Researcher: The target is a stress responsive alpha-beta barrel domain protein from bacteria: MTGAGRTEEKLMLKHIVFIKFKKDATEAEIADMEKGLRALPSIIPEIKGFEFGRDVVRAERSYDFALVAAFADLDAMKRYQVHPSHVEVVGKVKKVAEGLLAVDFTY

The starting nanobody, numbered sequentially along its chain, is: QLQLVESGGGLVQAGGSLRLSCTASGSSDNMGWFRQGPGKEREFVASIYVGDGTNYYVDSVKGRFTISRDNAKNTLYLQMNSLKSEDTAVYYCAAVTQEGPTFRRHWGKGTRVTVSS

Backbone model:
Amino acid sequence: MTGAGRTEEKLMLKHIVFIKFKKDATEAEIADMEKGLRALPSIIPEIKGFEFGRDVVRAERSYDFALVAAFADLDAMKRYQVHPSHVEVVGKVKKVAEGLLAVDFTY
Amino acid sequence: QLQLVESGGGLVQAGGSLRLSCTASGSSDNMGWFRQGPGKEREFVASIYVGDGTNYYVDSVKGRFTISRDNAKNTLYLQMNSLKSEDTAVYYCAAVTQEGPTFRRHWGKGTRVTVSS
């Protein structure tokens, strides 16, 4: 009879976004989006990890930009998504993006 | 480990001013102030990107509060003017650091601000 207690791992959520820029997106517009993104960790406490950058490989399969963010759970990510400061940044993303992909997984 | 120590809280009459300070034990590019009022969740007040001084404010404090930083003293400030009773809260200094793969948000212990009529 061996009924050891089970340890439950608390998983986090990884939010990954790839952006393909419009051909006519300007450097000023892309920089404005980046500036908005850079501010979010200081405003939105649900963010537990936040990295982004432009692709440096430039292969045929490459997108142009990626964001990798971390949250405690799905509910935290939902609060992030509706936060006014994030909504403002979404507006900036829409100005430059012709395509957007997302993957969200627990880890 | 980054440590944040707030000071400058106290009791002030409506319409008055206070200046909050937060001394950091190390560097951070993103610093800011949050507050938690009675029975409320902690809310964002203001932030500054130390590199270029870009700042953000919650709408309710725009025009009344000013965030700034003294690089020589490694100190973050919040100048609060035209204080209102709804500004009553514990104010927390916050900073974000990224060390390779390690992301950390750091909080001070808070300083209480009470605005009386």

Modeller: All structures and outcomes here come from computational predictions of the interface, not from measurements.

Researcher: Is the nanobody likely to gain or lose affinity with R to P at position 105?

Modeller: It is predicted to lose a great deal, so the start remains the baseline. Binder R105 hydrogen-bonds to the backbone of target P41, I44 and I47 and rests against P45. With proline, no reliable bound arrangement emerges, plausibly because it cannot donate those bonds and also constrains the backbone.

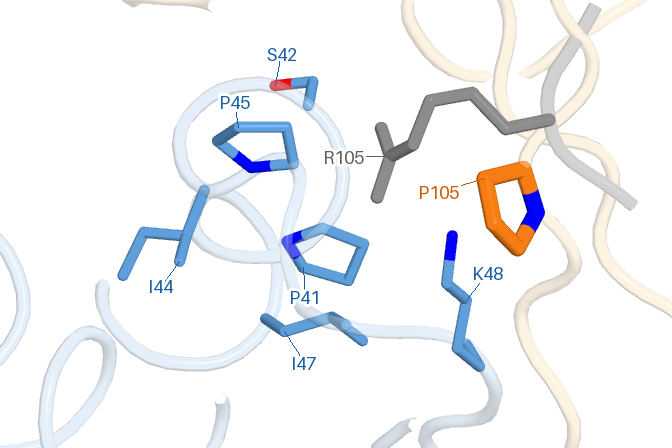
R to P at position 105, with the old side chain gray, the new one orange, and target P41, S42, I44, P45, I47 and K48 blue. The close-ups each come from a single predicted structure, whose polar contacts are dashed; some don't hold up in repeat predictions, and the text doesn't count them.

Researcher: How does P to G at position 101 change affinity?

Modeller: It raises predicted affinity, and the mutation joins the baseline. Both residues only graze target E51, and binder F34 loses contact with target I43, so the contacts don't explain the gain. Removing proline may let the loop settle more comfortably.

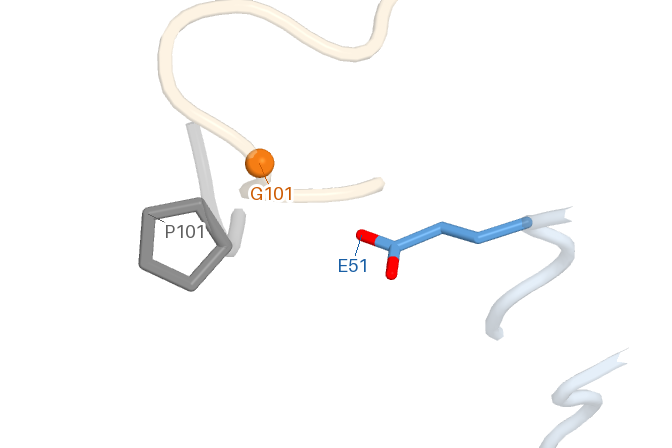
P to G at position 101, beside target E51.

Researcher: How does N to L at position 30 stack up against that baseline?

Modeller: Ahead on predicted binding, so it is kept. Asparagine touches target S42, while leucine also reaches A39, suggesting that a nonpolar side chain suits this helix face. Binder F34 gains contact with target S42 and I43, and binder Y49 trades contact with target R38 for a hydrogen bond to the K35 backbone. The gain comes despite binder D52 losing a salt bridge to target R38, and binder Q98 a hydrogen bond to the target's F50 backbone.

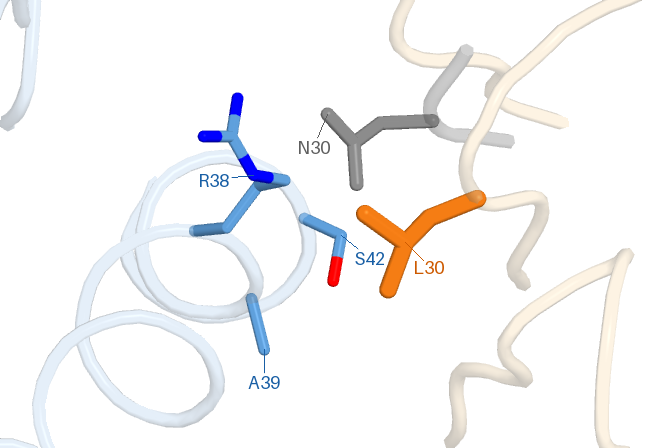
N to L at position 30, with target R38, A39 and S42.

Researcher: Judge D to V at position 29: does binding drop?

Modeller: No, predicted binding climbs, and V29 is carried forward with G101 and L30. Aspartate has no consistent partner, whereas valine lies against target R38, probably using the arginine's hydrocarbon stem. Binder L30 and Y49 also pick up R38, and binder G101 forms a backbone hydrogen bond with target F52, although binder F103 leaves target P41, I47 and K48.

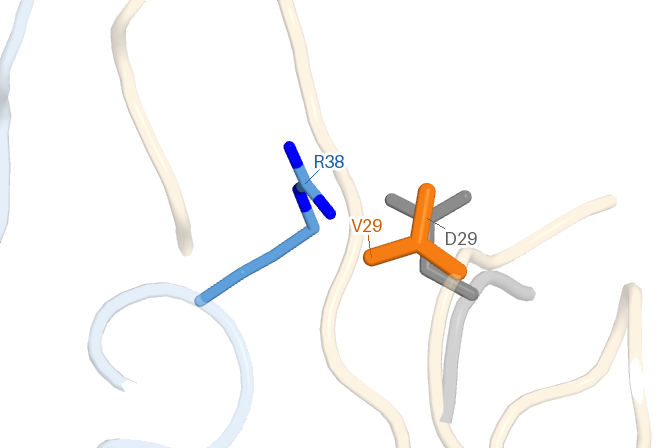
D to V at position 29, beside target R38.

Researcher: Assess Y to W at position 49: is a gain or a loss likelier?

Modeller: A large loss of affinity is predicted, so Y49 stays. Both rings touch target K35, R38 and A39, but only tyrosine hydrogen-bonds to the K35 backbone. Binder V29 and L30 also lose target R38, and L30 loses A39, so the larger ring may be unsettling its neighbours.

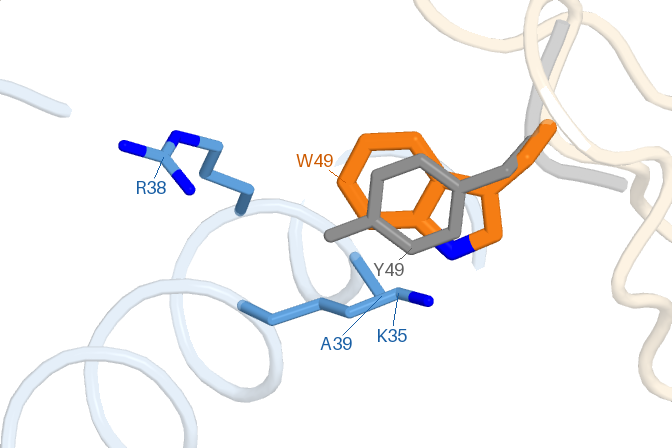
Y to W at position 49, with target K35, R38 and A39.

Researcher: What does G to N at position 101 do to affinity?

Modeller: It leaves predicted affinity about unchanged, and the baseline keeps glycine. Asparagine preserves the backbone hydrogen bond with target F52 and adds packing there, while binder F103 loses packing against target F50. What seems to matter is a backbone free to make that bond, which either residue supplies.

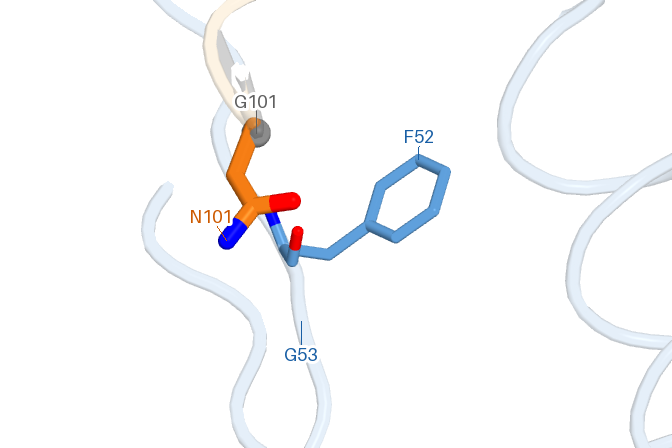
G to N at position 101, with target F52 and G53.

Researcher: How does R to L at position 105 compare with the baseline?

Modeller: Far behind on predicted binding, so arginine stays. In this baseline, binder R105 hydrogen-bonds to the backbone of target P41, I44, P45 and I47. The leucine variant cannot be placed with confidence. As leucine lacks proline's backbone constraint, the likely common cause is losing arginine's hydrogen-bond donors, which suit exposed carbonyls at a helix end.

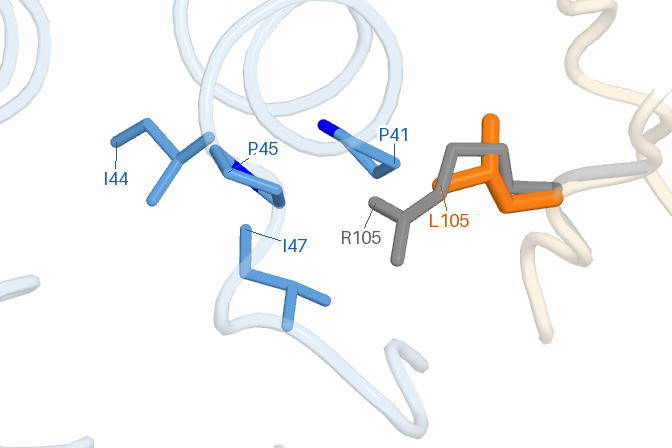
R to L at position 105, overlaid on the earlier design's pose, with target P41, I44, P45 and I47.

Researcher: Does binding drop with F to L at position 103?

Modeller: No, it is predicted to hold steady, and F103 remains. Leucine keeps phenylalanine's contacts with target R38, F50 and F52 and its backbone hydrogen bond with F50. It adds target P41, and binder Q98 gains a hydrogen bond to target R38, without net benefit. An aromatic ring appears unnecessary here.

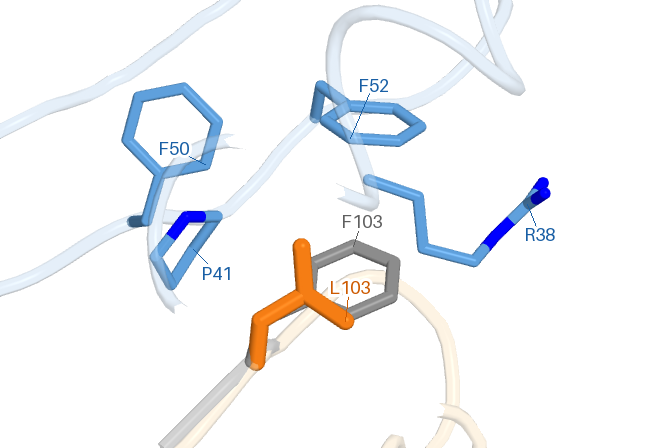
F to L at position 103, with target R38, P41, F50 and F52.

Researcher: Is F to I at position 103 likely to gain or lose affinity?

Modeller: Likely neither; modelled affinity holds, as does the baseline. Isoleucine exchanges target R38 for P41 but retains F50, F52 and the backbone bond, while binder Q98 again bonds to target R38. This patch seems to accept several hydrophobic shapes.

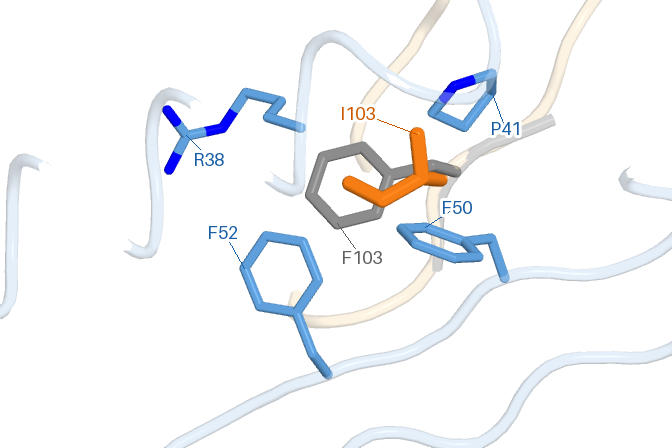
F to I at position 103, with target R38, P41, F50 and F52.

Researcher: How does Y to N at position 49 affect affinity?

Modeller: It lowers predicted affinity sharply and is set aside. Tyrosine spans target K35, R38 and A39, but asparagine makes no lasting contact. Binder V29 also loses target R38, and binder S47 its packing against target S42. Together with the tryptophan step, this suggests the site wants tyrosine's particular reach and hydroxyl.

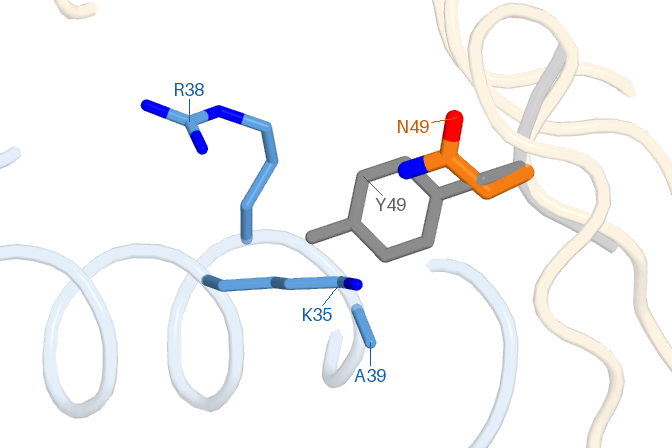
Y to N at position 49, with target K35, R38 and A39.

Researcher: Where does F to W at position 103 stand against the baseline?

Modeller: Far behind in the binding predictions, so F103 stays. Tryptophan lies against target P41, I47, K48, G49 and F50, giving up R38, F52 and the backbone bond with F50. Hydrogen bonds from binder G101 to target F52 and binder T102 to target E51 also go, as does binder S47's packing against target S42. The bulkier ring probably pulls the loop off the target strand, whereas phenylalanine, leucine and isoleucine all permit the pairing.

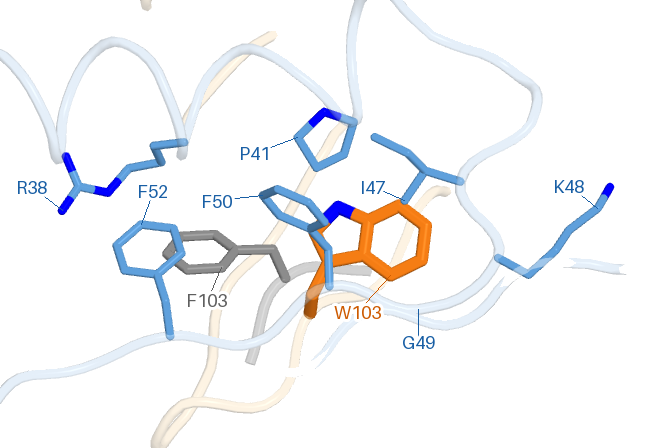
F to W at position 103, with target R38, P41, I47, K48, G49, F50 and F52.

Researcher: Judge T to Y at position 54: does binding fall?

Modeller: Yes, predicted binding falls steeply, and threonine is retained. Binder T54 both touches and hydrogen-bonds to target K35. Tyrosine keeps the contact without the bond, and binder V29 loses target R38. The longer side chain presumably puts its hydroxyl out of position for the lysine.

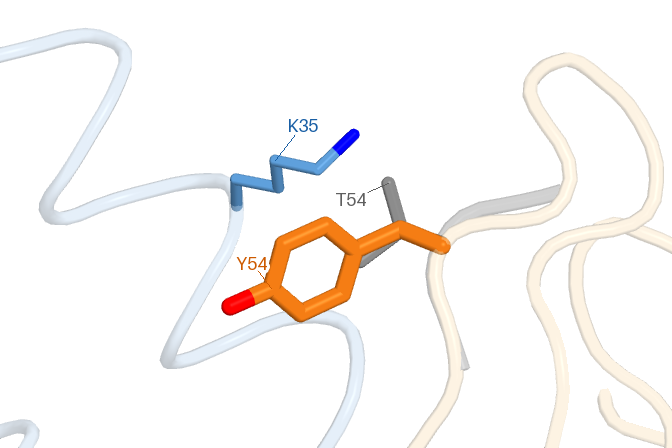
T to Y at position 54, beside target K35.

Researcher: Would L to Y at position 30 gain or lose affinity?

Modeller: It is expected to lose affinity, so leucine stays. Both residues contact target R38, A39 and S42, but with tyrosine, binder V29 loses target R38 and binder Y49 loses its hydrogen bond and packing with target K35. The ring may fit only at its neighbours' expense.

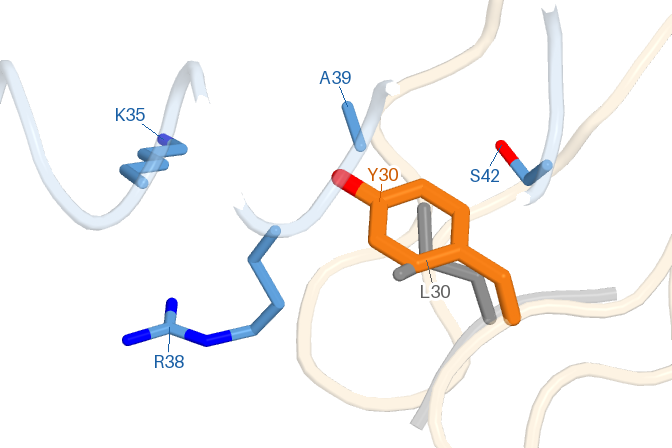
L to Y at position 30, with target K35, R38, A39 and S42.

Researcher: How does V to G at position 96 change affinity?

Modeller: It greatly lowers predicted affinity, leaving the baseline as it is. Valine sits against target P41 and S42, while glycine has no stable contact. Binder F103 shifts from target R38 to P41, binder V29 also loses R38, and binder G101 loses its bond to target F52. Valine probably fills a space that helps hold the adjoining loop in place.

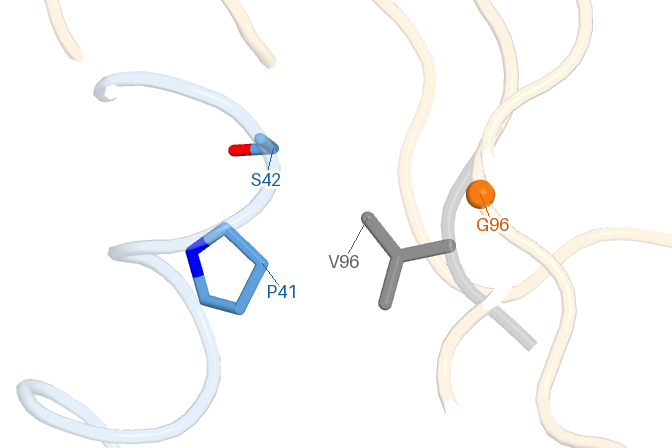
V to G at position 96, with target P41 and S42.

Researcher: How does L to H at position 30 stack up?

Modeller: Behind the baseline on computed binding, so it isn't kept. Histidine touches the same target R38, A39 and S42 and even adds a hydrogen bond to S42. However, binder Y49 loses its bond to the target's K35 backbone and its contact with A39. Of the residues tried at 30, only leucine comes with that Y49 bond, which may explain its advantage.

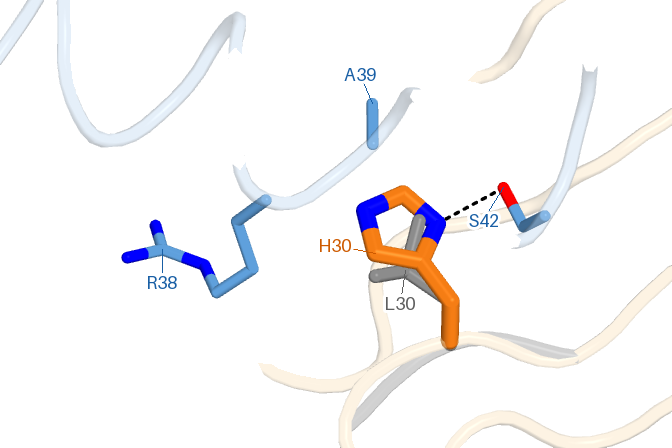
L to H at position 30, with target R38, A39 and S42.

Researcher: Does binding drop with D to Y at position 52?

Modeller: Yes, a large drop is predicted, and aspartate stays. Binder D52 forms a salt bridge with target K35, which neutral tyrosine cannot replace. The variant has no dependable modelled placement, so lost charge and added bulk both remain possible causes.

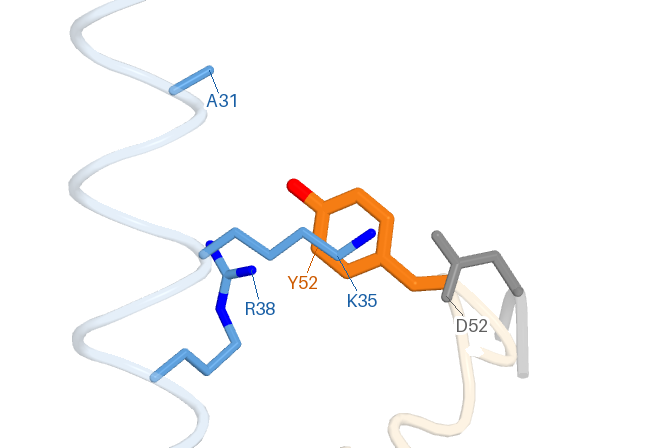
D to Y at position 52, overlaid on the earlier design's pose, with target A31, K35 and R38.

Researcher: Which design ranks best overall?

Modeller: The one combining P to G at position 101, N to L at position 30 and D to V at position 29. It ranks far above the start, with a confidently predicted interface: QLQLVESGGGLVQAGGSLRLSCTASGSSVLMGWFRQGPGKEREFVASIYVGDGTNYYVDSVKGRFTISRDNAKNTLYLQMNSLKSEDTAVYYCAAVTQEGGTFRRHWGKGTRVTVSS

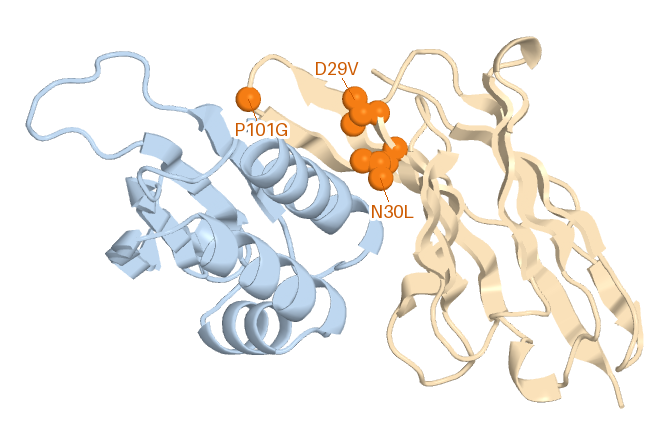
The whole final complex, with the target pale blue, the binder pale orange and the side chains that differ from the start as orange spheres.

Researcher: What does this target want from a binder?

Modeller: The predictions favor arginine at binder position 105, bonding to the backbone of target P41, I44, P45 and I47. Around target K35, they favor the binder's tyrosine at 49, a negative charge at 52 and a short hydroxyl-bearing side chain at 54. Along the target helix from R38 to S42, they favor branched nonpolar residues: binder V29, L30 and V96. Binder F34, F44, S47 and Y56 also line that helix, though no step tests them.

At the target strand from F50 to F52, the predictions favor backbone pairing, with glycine or asparagine at binder position 101 and phenylalanine, leucine or isoleucine at 103.

In the binder, they disfavor proline at 101, tryptophan at 49 or 103, tyrosine at 52 or 54, aspartate at 29 and polar residues at 30, as well as shrinking 49 or 96 or replacing R105. An added contact seems to offer little when it costs neighbouring residues theirs.